Side-chain substitutions in a nanobody against 1,4-alpha-glucan branching enzyme

The target is 1,4-alpha-glucan branching enzyme, possibly a single domain of it: MAEAKTTTNHDEIRQWVEARGGRPTVVEGTEGKDGEGLLRIDFAEPDDKLQPIDWDTFFKTFDDRDLAFLHQDKTAGGKPSRFFKFVRRDAETQRG

The starting nanobody, numbered sequentially like the target, is: DVQLVESGGGLVHPGGSLRLSCAASGRTSSIEFMGWFRQAPGKDREFVAAIYWGSGSTYYADSVQGRFTISRDNDKNSVYLQMNSLKPEDTAVYYCAAGRDGDGDDYGVLYIYWGRGTQVTVSS

Predicted structure:
């Protein structure tokens, strides 16, 4: 229905997330010494399950885990969408 | 509304291997990750391993890196933890966990579900 796009570009991801009031996080308890962990974008109020991290840590983990960011810009109704998924960077088969 | 059932725990000598299984049922369509945590007596629950459901990318705690392998079975909503080169320090109750995204008005909210746990004991 509504279009989705995949990117690995850090600036595109950051801009998309921040424009929607989101922030980079890890699932609490999964972070190592450097703050790497199971990534998630948080659009809600602070959640005790999610630990905020800086974008440098987020993108280091993102790149190290070979992730890409699948995101929808607008819903079918034309409103900003918060839909995203982390997918594999196997770009030829995942870009669709 | 996600139910998790673990199996495969037991007693093993140091250096041995065990394979844990976890099956998810219920509202599984928006699972974002599944993984394993563990809790030793008198200690806090700690992260062991996780796998992103969509990408299949894996992440491990430093203490198990290289010894444990997490994998998934897409057809059965199941994850597995192959534990090799087990040490007495790996003794714990192992809990399966699943992270599910919200839907509708609570999209973006993370819900975490836990299994009952399975005991792993590594002893001479």
């Amino acid at each position: 229905m509504a279009e989705a796009k995949t990117t690995t570009n850090h600036d595109e991801i950051r801009q998309w997330v921040e424009a929607r009031g989101g922030r980079p996080t890890v699932v609490e308890g999964t972070e190592g010494k450097d703050g790497e962990g199971l990534l998630r974008i948080d659009f809600a109020e602070p959640d005790d399950k999610l630990q905020p991290i800086d974008w440098d840590t987020f993108f280091k983990t993102f790149d190290d885990r070979d992730l890409a960011f699948l995101h929808q810009d607008k819903t079918a109704g034309g409103k900003p969408s918060r839909f995203f998924k982390f997918v594999r960077r196997d770009a030829e088969t995942q870009r669709g | 509304d996600v139910q998790l059932v673990e199996s495969g725990g037991g007693l093993v000598h140091p250096g041995g291997s065990l394979r844990l299984s976890c099956a998810a049922s219920g509202r599984t369509s928006s699972i974002e990750f599944m993984g394993w945590f563990r809790q030793a007596p008198g200690k806090d629950r700690e992260f062991v391993a996780a796998i992103y459901w969509g990408s299949g990318s894996t992440y491990y705690a430093d203490s198990v890196q290289g010894r444990f392998t997490i994998s998934r079975d897409n057809d059965k909503n199941s994850v597995y933890l192959q534990m090799n080169s087990l040490k007495p320090e790996d003794t714990a109750v192992y809990y399966c966990a699943a992270g599910r995204d919200g839907d509708g008005d609570d999209y973006g909210v993370l819900y975490i579900y836990w299994g009952r746990g399975t005991q792993v004991t590594v002893s001479s």

Every structure and binding effect described here is predicted by computation, not measured.

The first mutant combines Y52W in CDR2 with L110H in CDR3, and predicted affinity falls. In the template, the best design so far, Y52 lies against the target's L38, L67 and F86 and hydrogen-bonds to the backbone of L39, while L110 rests on the target's R40 and L50. The mutant cannot be placed reliably on the target. Tryptophan may be too bulky for the site, or histidine a poor replacement for a flexible aliphatic chain.

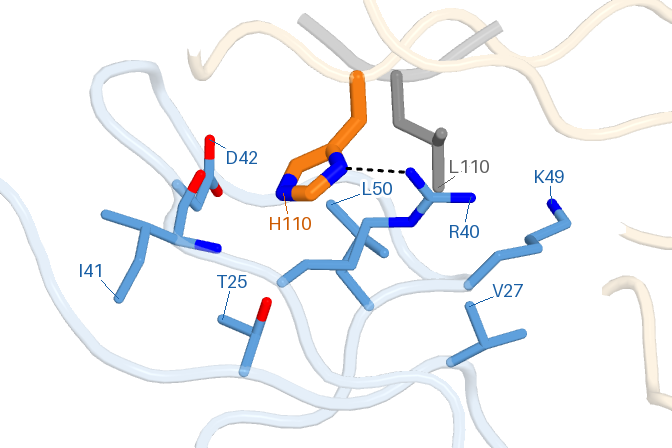
L110H near the target's R40, K49 and L50, with the old side chain gray, the new one orange and target residues blue. Only one of the repeated predictions is pictured each time, with dashes for its possible hydrogen bonds; the text counts only contacts that most of the models share.

With D101Q and L110E, both in CDR3, predicted binding is greatly reduced. No dependable model of the complex emerges. Glutamine removes the charge behind D101's salt bridge to the target's R40, and glutamate would put a carboxylate beside the target's hydrophobic L50. Either could be costly.

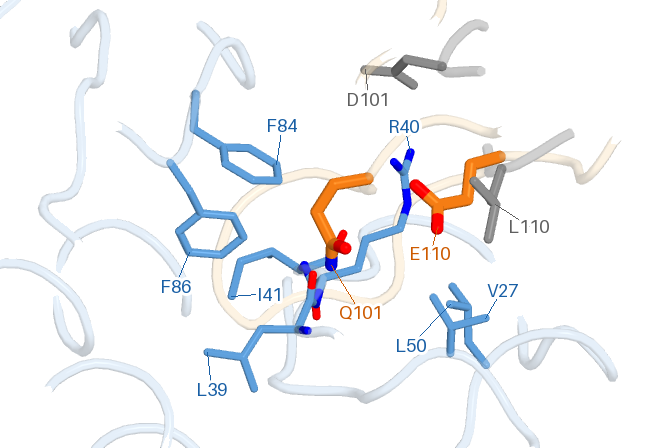
L110E and D101Q, laid onto the template's pose, near the target's R40, L50 and F84.

G54S in CDR2 together with R100A in CDR3 is predicted to be beneficial. Glycine only grazes the target's F86, whereas serine sits against V87 on the same strand. The binder's Y59 also gains contact with the target's T30 and a hydrogen bond to the G32 backbone. Position 100 makes no consistent contact in either form, though removing a positive charge may help against a site rich in arginine and lysine. This mutant becomes the template.

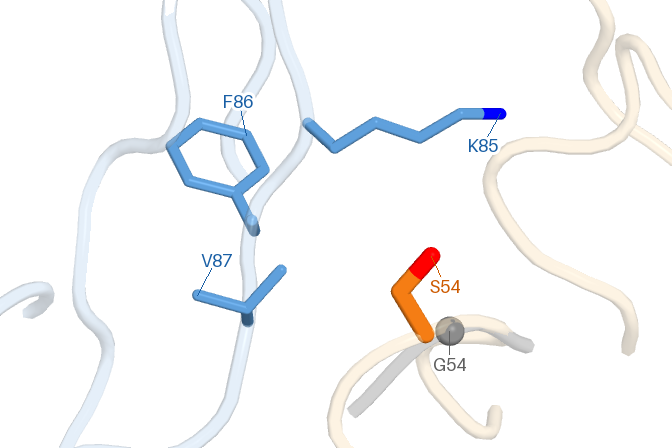
G54S beside the target's K85, F86 and V87.

Predicted affinity falls sharply for F33P in CDR1 with Y107F in CDR3. The template's F33 covers the target's V27 and L38, and Y107 meets the target's R82 and F83, but the mutant's position is uncertain. Y107F removes only a hydroxyl. Proline removes a backbone NH and restricts the chain, which makes it the likelier cause, although the two are not tested apart.

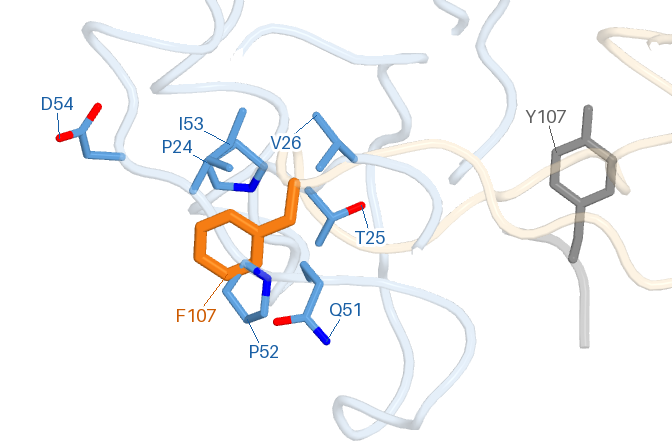
Y107F, laid onto the template's pose, with the target's P24 to V26 and Q51 to D54.

The CDR2 pair Y52Q and Y59Q is predicted to be strongly deleterious. Y52 normally fills the hydrophobic patch around the target's L38, while Y59 spans the target loop from T30 to G37 and reaches the helical R65. Without these rings, no credible binding mode is found. Glutamine can form hydrogen bonds, but presumably cannot replace a broad aromatic face.

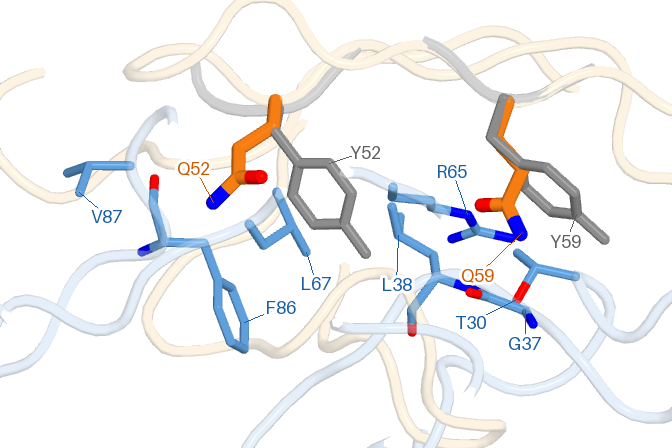
Y59Q and Y52Q, laid onto the template's pose, among the target's T30, L38, R65 and F86.

When Y59D is paired with G108D in CDR3, predicted binding is again much reduced. The mutant has no trustworthy placement. Aspartate at 59 gives up the ring and would bring a negative charge near the target's E36. G108 hydrogen-bonds to the target's R40 through its backbone, and a side chain there may disturb the local conformation.

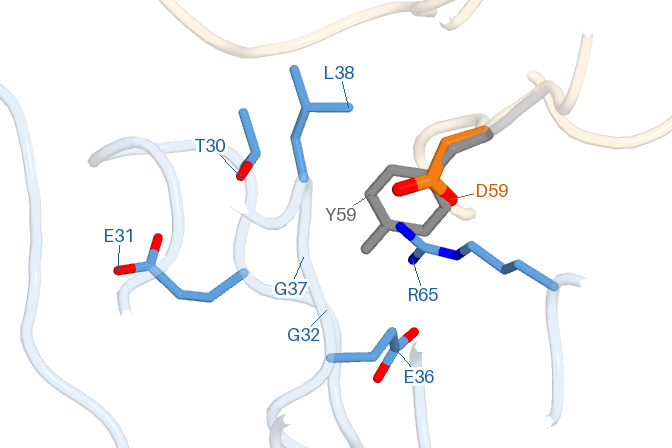
Y59D, laid onto the template's pose, near the target's T30, E36 and R65.

The next mutant carries Y59W and Y107W, and predicted affinity rises. W59 stays against the target's G37 and R65, though without the tyrosine's hydrogen bonds to T30 and G32. W107 shifts from the target's R82 and F83 to the stretch from F83 to K85, and hydrogen-bonds to the F84 backbone. The binder's G108 gains a backbone bond with the target's F43, while L110 loses one to the target's K49. The larger rings plausibly cover enough surface to offset the losses, and both are carried forward.

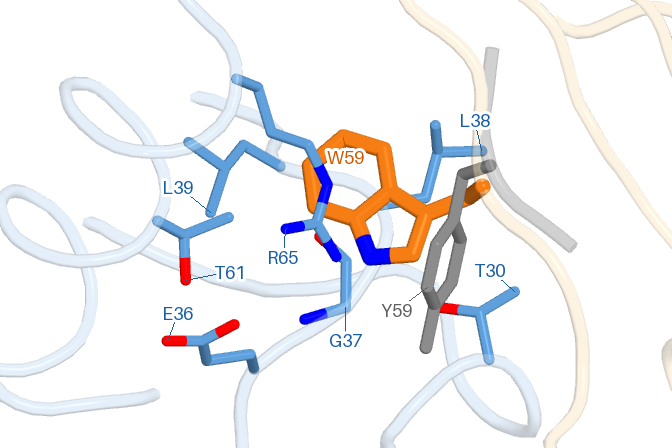
Y59W near the target's E36, G37, L38 and R65.

Predicted binding is improved by S29F in CDR1 with G99F in CDR3. S29 scarcely reaches the target's K85, but F29 lies against F83 and K85 and bonds to K85 through its backbone. F99 meets the target's V27, where glycine had no regular partner. The binder's E32 also gains contact with the target's F86, although Y52 loses L67. Both phenylalanines appear to bury nonpolar surface that was previously unused, and they join the template.

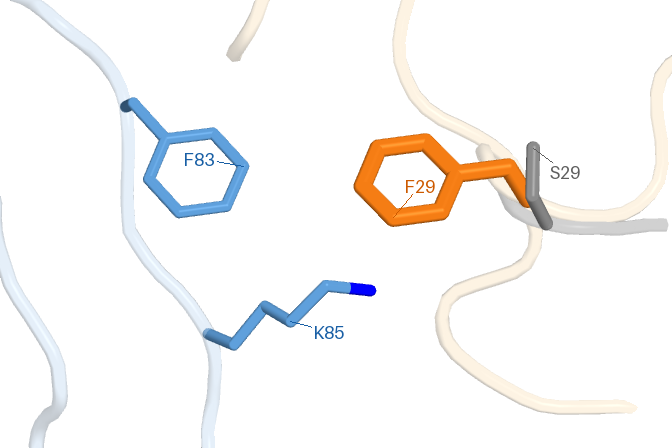
S29F beside the target's F83 and K85.

E32V in CDR1, combined with the reversion W59Y, is predicted to be highly deleterious. E32 forms a salt bridge with the target's R40 and leans on F86, whereas the short, uncharged valine only brushes R40. Y59 keeps much of the tryptophan's footprint and hydrogen-bonds to the target's T30, while W107 loses contact with the target's R82 and F84. Tyrosine served at 59 in earlier templates, so the lost salt bridge is the more probable main cause.

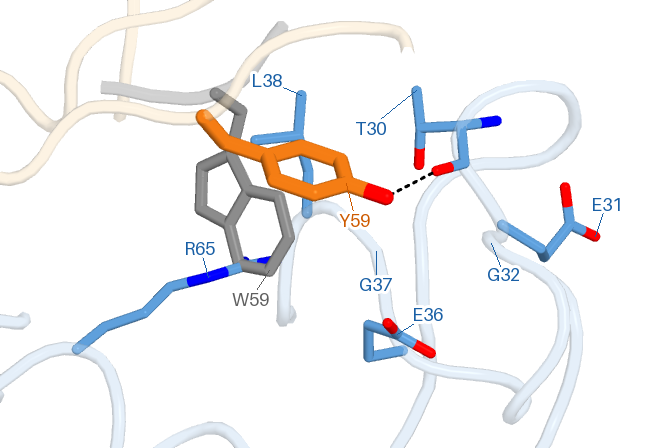
W59Y near the target's T30, G37, L38 and R65.

For S57G in CDR2 with A100D in CDR3, predicted affinity falls steeply. S57 only skims the target's R65 and L67, and A100 the target's R40, so these contacts do not explain why the mutant has no reliable placement. Glycine may loosen CDR2, or aspartate may crowd the acidic residues already around R40.

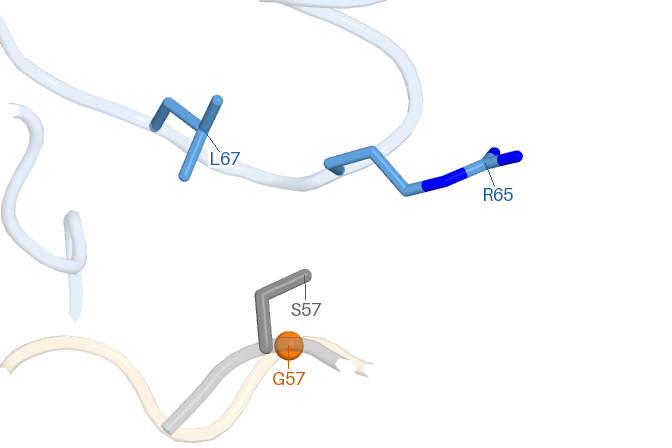
S57G near the target's R65 and L67.

D101Y and G108F add aromatic rings to CDR3, and predicted binding is greatly reduced. F108 does find partners in the target's F43 and R82, with a backbone bond to R40 replacing glycine's bond to F43. Y101, however, gives up the R40 salt bridge for marginal contact with R40 and K85. The binder's F29 and W107 also lose their hydrogen bonds to the target's K85 and F84. The new contacts apparently cannot pay for those displaced.

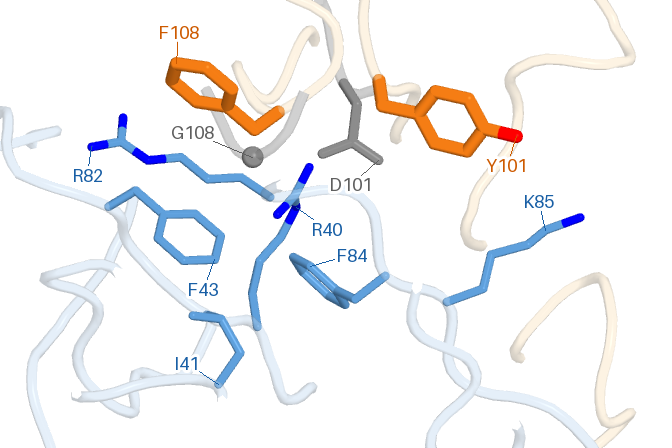
G108F and D101Y among the target's R40, F43, R82 and K85.

With F33S and L110R, predicted affinity rises. S33 keeps contact with the target's L38 but lets go of V27. R110 retains leucine's contacts with the target's R40 and L50 and adds a hydrogen bond to the I41 backbone, despite bringing its positive charge close to R40. Its long stem probably stands in for leucine while its tip reaches the backbone. Elsewhere, Y52 gains the target's L39 and L67, and W107 loses its bond to the target's F84. Neither substitution can be credited alone, and both enter the template.

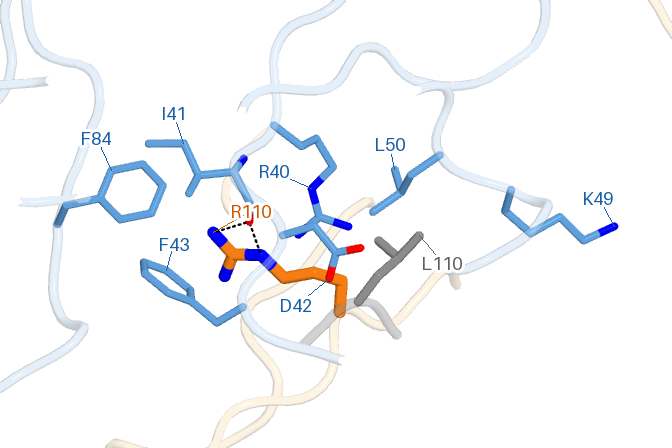
L110R among the target's R40, I41 and L50.

Y52K with D101T is predicted to be severely deleterious. The complex can no longer be modelled with confidence. Lysine would put a charge where the tyrosine ring nestles among the target's L38, L39, L67 and F86. D101 has only marginal contact with the target's R40 in this template, so suspicion falls mainly on position 52, though threonine may contribute.

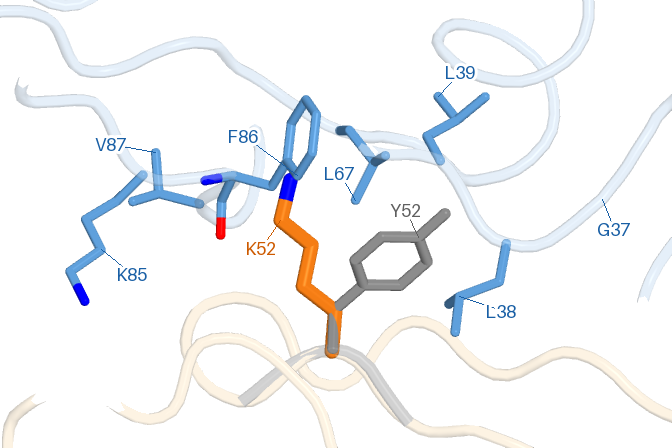
Y52K, laid onto the template's pose, among the target's L38, L39, L67 and F86.

Predicted binding is much reduced by G56N and T58L in CDR2. T58 makes a backbone hydrogen bond to the target's R65, which L58 hardly reaches, and position 56 has no lasting contact either way. The binder's R110 also slips off the target's L50, and framework R45 approaches the like-charged target K49. Because the lost bond involves the main chain, a change in loop shape is a reasonable guess.

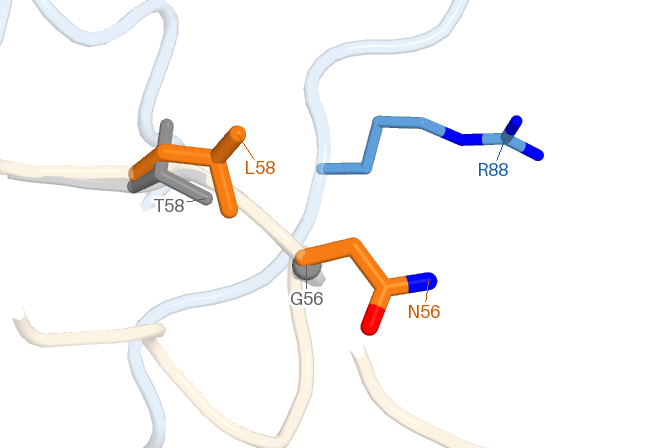
T58L and G56N, with the target's R88.

T58N with R110K is predicted to be neutral. N58 preserves the backbone bond to the target's R65. K110 reproduces arginine's contacts with the target's R40 and L50 and its bond to I41, and W107 regains its bond to the target's F84. These conservative substitutions seem to perform the same jobs, and the template is kept.

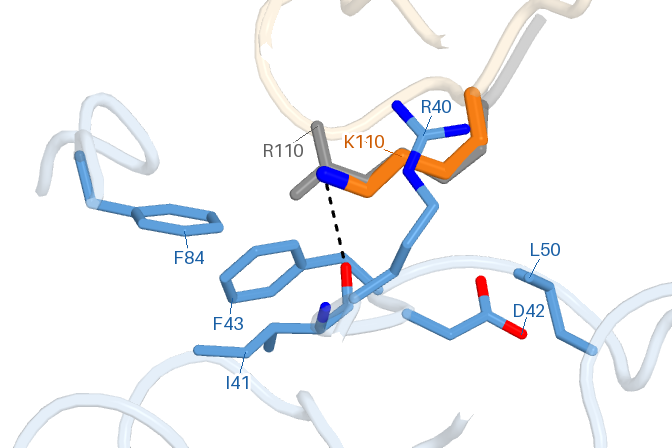
R110K among the target's R40, I41 and L50.

In the mutant with F29D and D106E, the latter in CDR3, predicted affinity falls. F29's backbone bond to the target's K85 disappears, and aspartate forms no salt bridge in its place. The binder's E32 also loses contact with the target's F84. Position 106 has no steady partner with either acid, which suggests that the loss comes from CDR1.

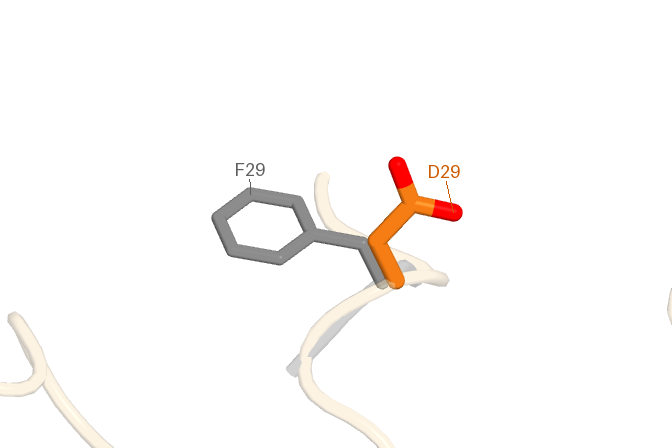
F29D, with no target residue close enough to be drawn.

D101Y with D106Q is predicted to be strongly deleterious. Where D101 only grazes the target's R40, Y101 hydrogen-bonds to the I41 backbone and lies against F84, and position 106 remains away from the target. The contacts do not account for the result. Removing both negative charges may weaken attraction to the basic site or alter the shape of CDR3.

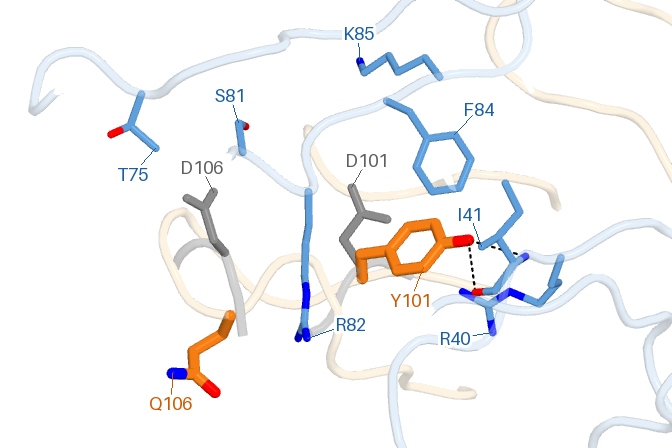
D101Y and D106Q near the target's R40, I41, F84 and K85.

The best design carries S29F, F33S, G54S, Y59W, G99F, R100A, Y107W and L110R. Its predicted binding is greatly improved over the start, and its modelled interface is moderately confident. Its sequence is: DVQLVESGGGLVHPGGSLRLSCAASGRTFSIESMGWFRQAPGKDREFVAAIYWSSGSTWYADSVQGRFTISRDNDKNSVYLQMNSLKPEDTAVYYCAAFADGDGDDWGVRYIYWGRGTQVTVSS

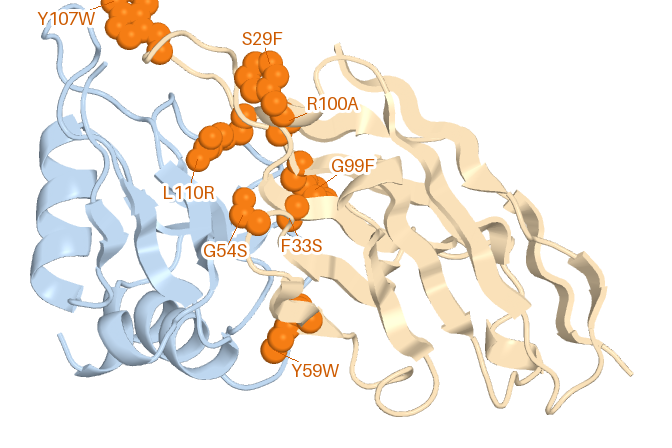
The final complex, with the target pale blue, the binder pale orange and the side chains that differ from the start as orange spheres.

The predictions favor a binder organized around the target's R40 and the hydrophobic patch formed by L38, L39, L67 and F86. Glutamate at binder position 32 pairs with R40, and tyrosine at 52 fills the patch while bonding to its backbone. Position 59 calls for an aromatic ring against the target's G37 and R65, preferably tryptophan. Phenylalanines at 29 and 99 extend the interface toward the target's K85 and V27. Tryptophan at 107 accompanies a predicted gain, though its contacts do not persist in the final model.

At binder position 110, the predictions favor arginine or lysine, long enough to lie along the target's R40 and L50 and reach the I41 backbone. Small side chains suit 33, 54 and 100, and threonine or asparagine at 58 preserves the bond to the target's R65.

Because every substitution is tested in a pair, the cautions are inferences. The predictions disfavor replacing the binder's E32, Y52 or D101, losing the ring at 29 or 59, and putting proline at 33 or a side chain at 108. They also disfavor adding acids simply because the site is basic: a charge appears to need a well-placed partner, and additional contacts alone do not guarantee better predicted binding.